The target is a DUF4129 domain-containing protein from Chloroflexota.

Target sequence: MDKLPPGSGACCLPRVSGITYIQVGERGDSVGMSNLDTVFQQLFALRRRPEDTSDDELVGMARKYNYIPRQPAIEAEYAVALRRAYALFISRQEQ

Starting minibinder: MPQSRRRIRFMKLILRIIYPVFRRLLRRYMRGGDAEIVEWLRRKLRFIERELRELEEEEEEEQ

Folding the sequences together gives this model.
Amino acid sequence: MDKLPPGSGACCLPRVSGITYIQVGERGDSVGMSNLDTVFQQLFALRRRPEDTSDDELVGMARKYNYIPRQPAIEAEYAVALRRAYALFISRQEQ
Amino acid sequence: MPQSRRRIRFMKLILRIIYPVFRRLLRRYMRGGDAEIVEWLRRKLRFIERELRELEEEEEEEQ
Repeated sequence: MDKLPPGSGACCLPRVSGITYIQVGERGDSVGMSNLDTVFQQLFALRRRPEDTSDDELVGMARKYNYIPRQPAIEAEYAVALRRAYALFISRQEQ
Repeated sequence: MPQSRRRIRFMKLILRIIYPVFRRLLRRYMRGGDAEIVEWLRRKLRFIERELRELEEEEEEEQ
């Protein structure tokens, strides 16, 4: 039963480069934004500062909850936005 | 400030950081145009617009 890692990996669906699966909500897009709070809480629990978190780590954490195409321009811009948003998240935690 | 109102304002700020990024990406990808990526970007933009509207409505109801 817990031997379904290939099945679990298949949830990421290797359909095409970059696209694969829309969040199960089918409206597809809606769940991704709420999950950013979860991503930032996990980074914060790991004591990762925004400037110390690599682009790959930011995108990788977000990709756990939301589809992000494997396109260098998208990944780079997403990482910039995530870092800025994470810095804002941290500032609110310190208040 | 109530915790719910603070959370709403925070989510609005995050979405406002991300929204212009997706608009820039859409313009870029329309030119070189992987139709699948363009469609994904349009869906993300529509979602962000809807979420911002819903958050503003929640904020006004809590006034």

All structures and outcomes here are computed predictions, not measurements.

## Round 1

Q: Binder Ile18 grazes target Met33, Leu36 and Ala81, while binder Phe47 rests on target Ser30 and Met33. What do Ile18→Leu and Phe47→Ser do?

A: The pair ranks better and becomes the incumbent. Leu18 brushes target Leu36, Tyr78 and Ala81, and Ser47 grazes target Ser30 and Val31. These light contacts do not explain the gain.

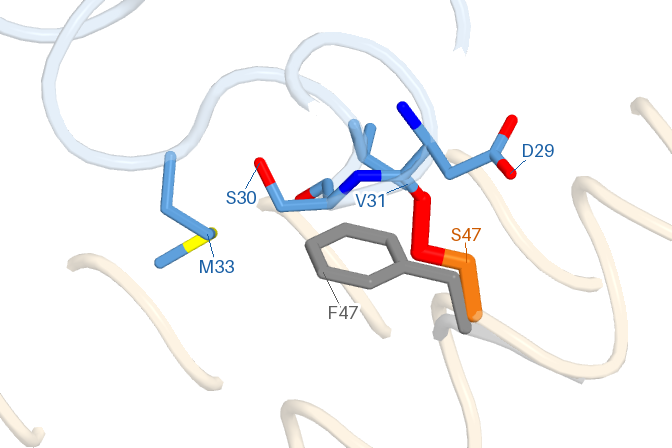
Phe47→Ser, with the old side chain gray, the new one orange, and target Asp29, Ser30, Val31 and Met33 blue. These views use one predicted model apiece and draw its polar contacts as dashes; the text counts only contacts that most of the models share.

## Round 2

Q: Binder Ile14 sits against target Phe40 and Ala85, and binder Leu55 has no steady partner. How do Ile14→Asn and Leu55→Met fare?

A: Predicted affinity is far lower, and no reliable pose emerges. A polar amide probably suits this hydrophobic patch poorly, though either mutation could contribute.

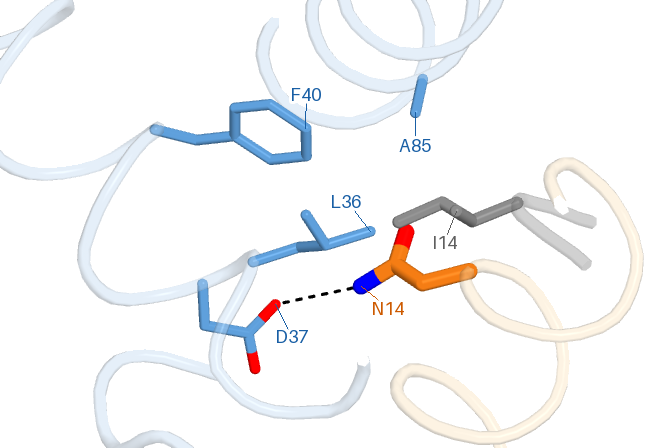
Ile14→Asn with target Leu36, Phe40 and Ala85.

## Round 3

Q: In the binder's first helix, Ile17 meets target Ala81, Arg84 and Ala85. What follows from Ile17→Ala?

A: This mutation alone is predicted to impair binding severely. The pose is uncertain, but a methyl group is probably too short to reach the target's small alanines.

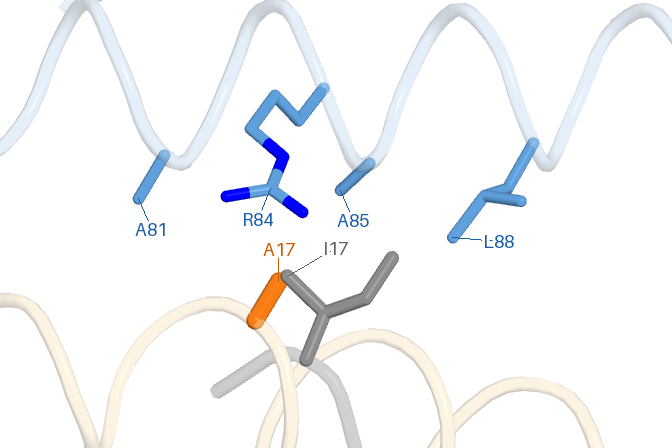
Ile17→Ala with target Ala81, Arg84 and Ala85.

## Round 4

Q: Binder Phe22 leans on target Tyr78. What does Phe22→His do?

A: Predicted affinity is higher, and His22 is carried forward. It keeps the ring contact and hydrogen-bonds to Tyr78, which binder Trp40 now also touches. A polar ring likely suits tyrosine by offering both packing and a partner for its hydroxyl.

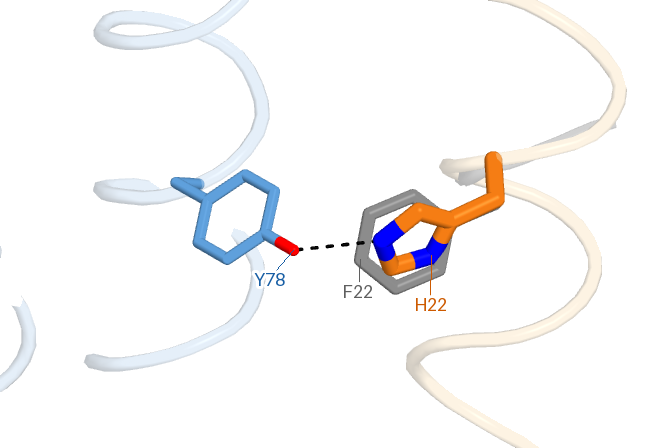
Phe22→His with target Tyr78.

## Round 5

Q: Binder Leu25 contacts target Ile74 and Glu77; binder Lys44 touches target Met33 and hydrogen-bonds to the target's Gly28 backbone. What about Leu25→Asn with Lys44→Asp?

A: The variant ranks far worse than the incumbent and cannot be placed reliably. Lost hydrophobic packing, the charge reversal or both may be responsible.

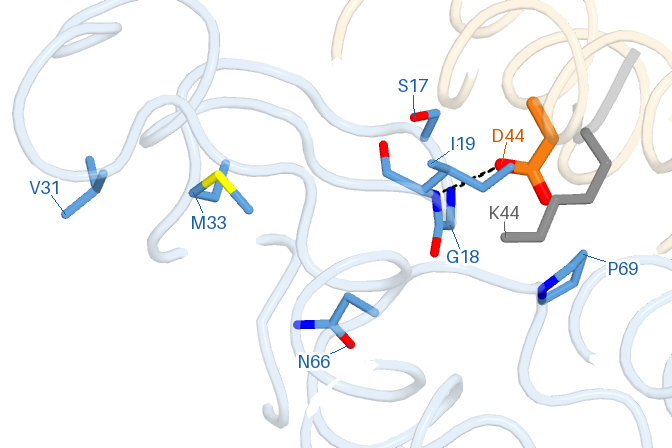
Lys44→Asp with target Val31, Met33 and Asn66.

## Round 6

Q: Binder Phe10 covers target Leu88, Phe89 and Arg92, and binder Arg24 forms a salt bridge with target Glu77. How do Phe10→His and Arg24→Thr compare?

A: They are expected to reduce affinity sharply. The pose shifts, His10 loses Phe89, and uncharged Thr24 only grazes Glu77. Both losses plausibly matter.

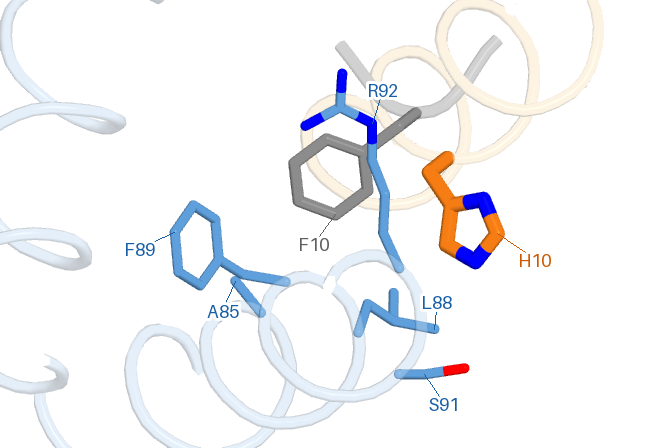
Phe10→His with target Leu88, Phe89 and Arg92.

## Round 7

Q: Binder Leu18 lightly touches target Met33, Leu36 and Ala81, while binder Tyr29 lies on target Ala73 and Ile74. What comes of Leu18→Phe and Tyr29→Phe?

A: Together they are predicted to improve binding, and both join the incumbent. Phe18 nestles among target Met33, Leu36, Tyr78, Ala81 and Leu82, and Phe29 adds target Gln71. Binder Ser47 also gains a hydrogen bond to the target's Asp29 backbone. Phe18 may fill a hydrophobic hollow, though its effect is not isolated.

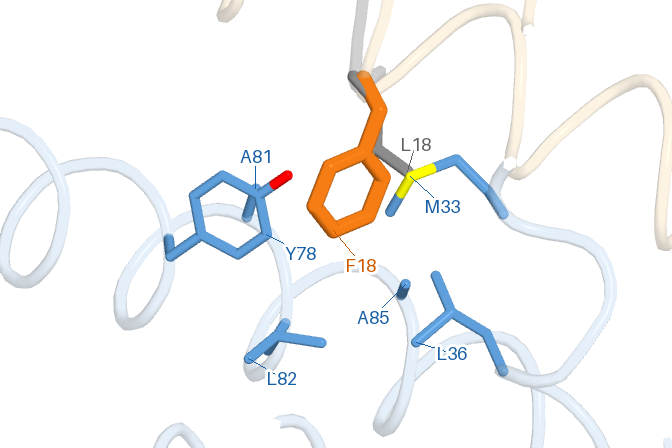
Leu18→Phe with target Met33, Leu36, Tyr78, Ala81 and Leu82.

## Round 8

Q: Binder Arg7 has no stable contact, and binder Leu25 meets target Ile74 and Glu77. What do Arg7→Glu and Leu25→Ala bring?

A: Predicted affinity is much lower. In a shifted pose, Glu7 forms a salt bridge with target Arg92, while Ala25 keeps only Ile74. The new charge pair apparently cannot offset the lost packing.

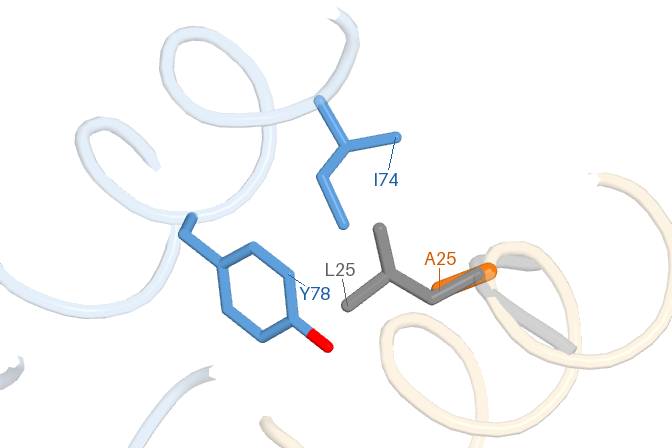
Leu25→Ala with target Ile74 and Tyr78, the old binder overlaid on the new pose.

## Round 9

Q: Binder Met11 skims target Met33 and Ser34, and binder Phe18 occupies the hollow between target Met33 and Leu82. How do Met11→Asn and Phe18→Leu fare?

A: The design ranks worse. Asn11 settles against Met33, but Leu18 merely brushes target Leu36 and Ala81. This suggests, without proving, that the larger ring matters.

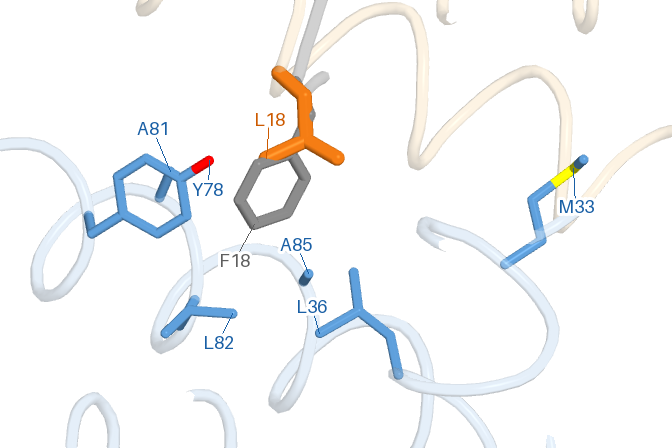
Phe18→Leu with target Met33, Leu36, Ala81 and Leu82.

## Round 10

Q: Binder Arg6 grazes target Arg92, and binder Lys44 skims target Val31, Gly32, Met33 and Tyr78. What happens with Arg6→Gly and Lys44→Arg?

A: Predicted affinity is about the same, so the incumbent stays. Arg44 meets target Val31 and hydrogen-bonds to the target's Tyr67 backbone. Binder Ile48 loses Met33, perhaps offsetting this.

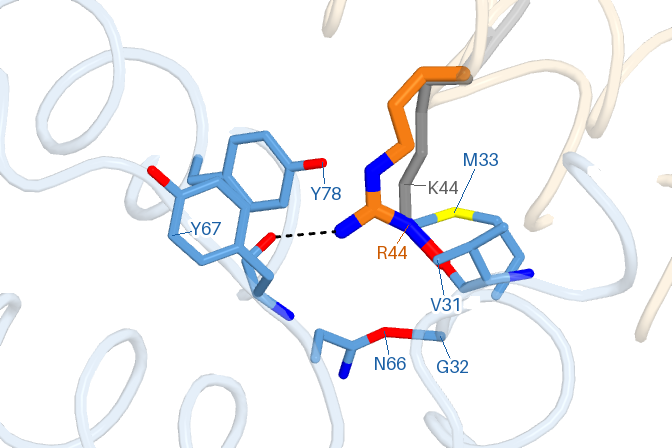
Lys44→Arg with target Val31, Met33 and Tyr67.

## Round 11

Q: In the binder's second helix, Ile37 rests on target Gln71 and Ile74. What does Ile37→Phe do?

A: It is predicted to impair binding greatly. Phe37 adds target Pro69, but binder Arg24 loses its salt bridge, and binder Phe18 and Phe29 lose target Met33 and Ala73, respectively. The extra bulk probably disturbs the first helix's fit.

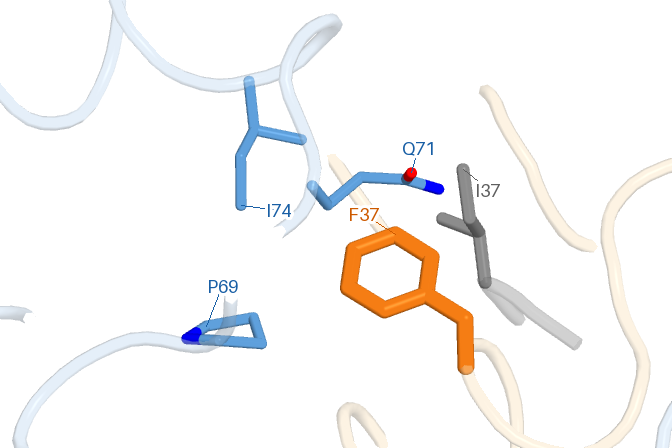
Ile37→Phe with target Pro69, Gln71 and Ile74.

## Round 12

Q: Binder Leu15 touches target Met33. How does Leu15→Met compare?

A: It ranks about level and is not kept. Met15 makes the same contact, suggesting that either hydrophobic chain serves.

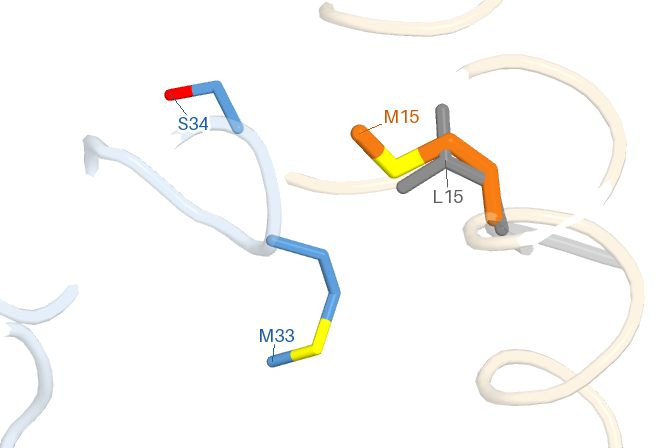
Leu15→Met with target Met33 and Ser34.

## Round 13

Q: Binder Lys44 lies loosely against target Val31, Gly32, Met33 and Tyr78. What does Lys44→Arg do alone?

A: Expected affinity hardly changes, and Lys44 stays. Arg44 hydrogen-bonds to target Asn66 and Tyr78, but such bonds may only replace those made with water.

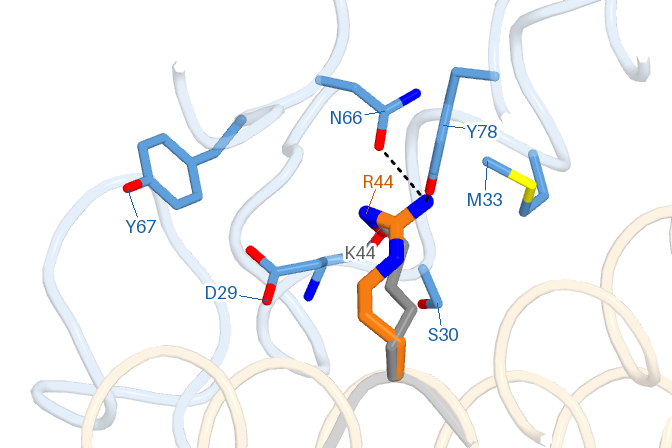
Lys44→Arg with target Asn66 and Tyr78, the old binder overlaid on the new pose.

## Round 14

Q: Binder Val21 brushes target Glu77 and Ala81, and binder Lys44 still skims target Val31 through Met33 and Tyr78. What about Val21→Lys with Lys44→Phe?

A: The pair is expected to reduce affinity greatly, and no dependable pose results. Burying a charge at position 21 or crowding position 44 with a rigid ring could explain it.

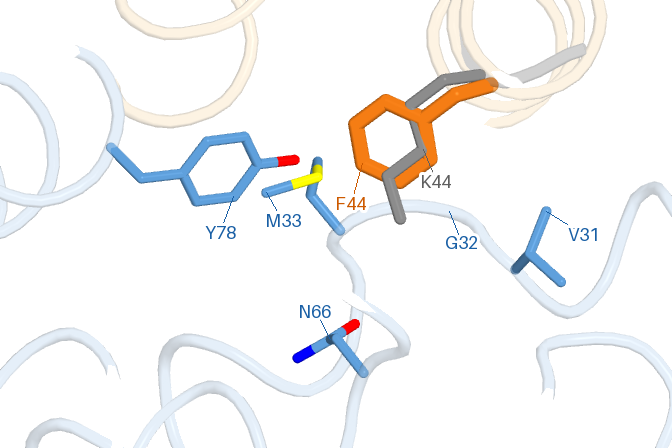
Lys44→Phe with target Val31, Met33 and Tyr78, the variant overlaid on the earlier pose.

## Round 15

Q: Binder Leu25 contacts target Ile74 and Glu77, while binder Arg50 forms a salt bridge with target Asp29. What follows from Leu25→Ile and Arg50→Glu?

A: The result ranks far worse. The pose shifts, Ile25 adds target Tyr78, and Glu50 has no steady partner. Repulsion from Asp29 and altered branching at position 25 are both plausible causes.

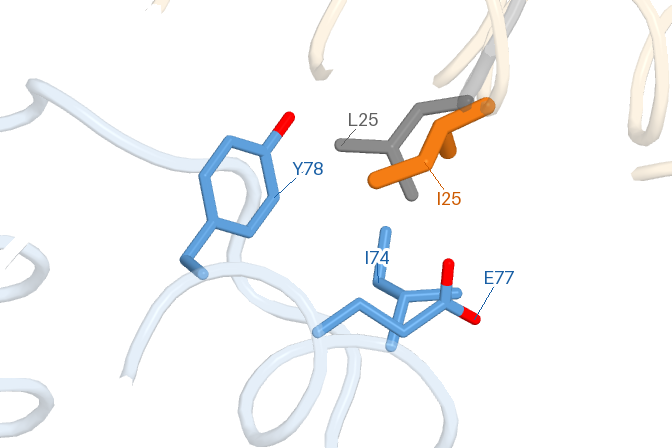
Leu25→Ile with target Ile74, Glu77 and Tyr78, the old binder overlaid on the new pose.

## Round 16

Q: Binder Trp40 spans target Tyr67, Pro69, Ile74 and Tyr78, and binder Lys44 makes light contacts around target Met33. How do Trp40→Phe and Lys44→Arg fare?

A: Predicted binding is essentially unchanged, and neither is kept. The smaller ring retains Tyr67 and Pro69. Arg44 may compensate by touching Met33 and hydrogen-bonding to Tyr78 and the Tyr67 backbone.

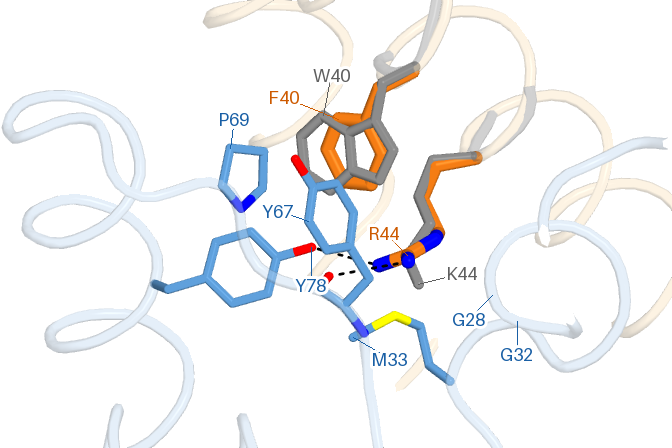
Trp40→Phe and Lys44→Arg with target Tyr67, Pro69 and Tyr78, the old binder overlaid on the new pose.

## Round 17

Q: Binder Leu25 sits on target Ile74 and Glu77, and binder Glu51 grazes target Met33 and Ser34. What do Leu25→Val and Glu51→Ile do?

A: Predicted affinity is far lower. The binder shifts, Val25 trades Glu77 for target Tyr78, and Ile51 meets target Val31. Leucine's shape seems important, although each replacement has come with another mutation.

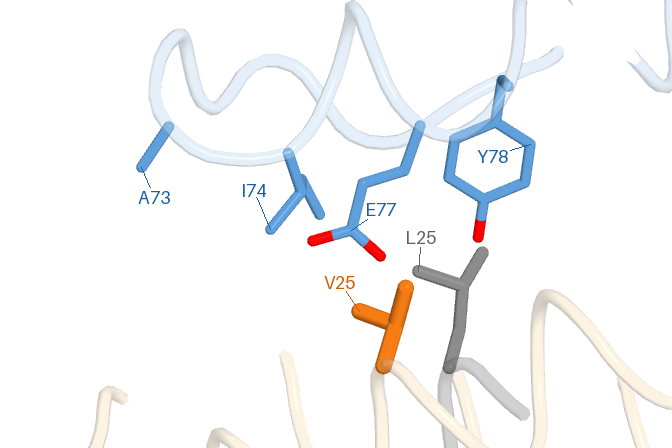
Leu25→Val with target Ile74, Glu77 and Tyr78.

## Round 18

Q: Binder Phe18 fills the hollow beside target Met33, and binder Phe29 covers target Gln71, Ala73 and Ile74. What comes of Phe18→Met and Phe29→Leu?

A: They are predicted to impair binding markedly. In an altered pose, Met18 touches target Tyr67, Ala81 and Leu82, while Leu29 keeps only Ile74. Aliphatic chains may lack the breadth of the rings they replace.

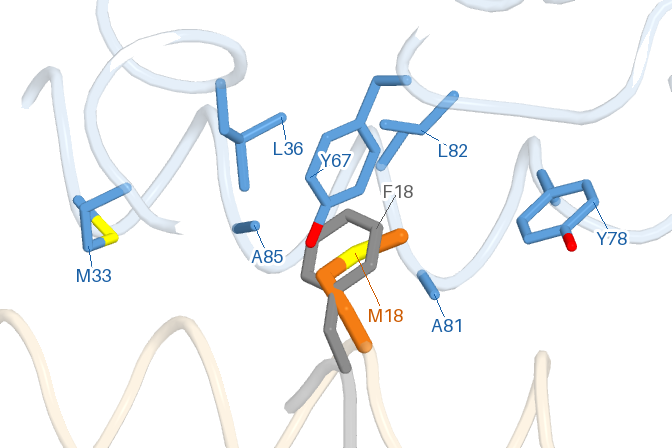
Phe18→Met with target Met33, Tyr67, Ala81 and Leu82.

## Round 19

Q: Binder Met11 brushes target Met33 and Ser34, and binder Ile14 rests on target Ala85. How do Met11→Pro and Ile14→Val compare?

A: They rank about even with the incumbent, which stays. Pro11 has no lasting contact, and Val14 meets Met33. Unlike asparagine, valine remains hydrophobic, which may suffice.

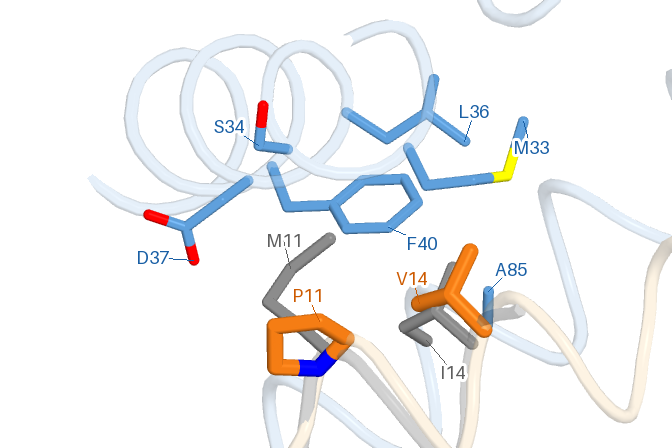
Ile14→Val and Met11→Pro with target Met33, Ser34 and Ala85.

## What the predictions favor

The best design comes from round 7 and ranks far better than the start, with a confidently predicted interface. It carries Ile18→Phe (by way of leucine), Phe22→His, Tyr29→Phe and Phe47→Ser.

Final sequence: MPQSRRRIRFMKLILRIFYPVHRRLLRRFMRGGDAEIVEWLRRKLRSIERELRELEEEEEEEQ

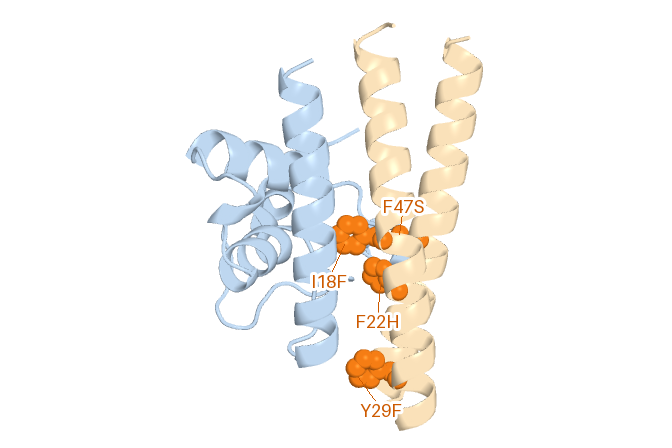
The final complex, with the target pale blue, the binder pale orange and the changed side chains as orange spheres.

The predictions favor a largely hydrophobic face on the binder's first helix: Phe10 against target Leu88 and Phe89, Ile17 over target Ala81 and Ala85, Phe18 in the hollow by target Met33 and Leu82, and Leu25 and Phe29 around target Ile74. Binder positions 14 and 15 accept similar nonpolar chains, while position 22 does better with a ring that can hydrogen-bond to target Tyr78.

On the second helix, they favor isoleucine over a bulkier ring at 37, and accept tryptophan or phenylalanine at 40 (the latter tried only alongside Arg44) and lysine or arginine at 44. Binder Arg24 and Arg50 complement target Glu77 and Asp29, respectively.

The clearest changes to avoid are shrinking binder Ile17 and enlarging binder Ile37. Paired mutations also argue against replacing binder Leu25, removing the rings at 18 and 29, making position 10 or 14 polar, or breaking either salt bridge.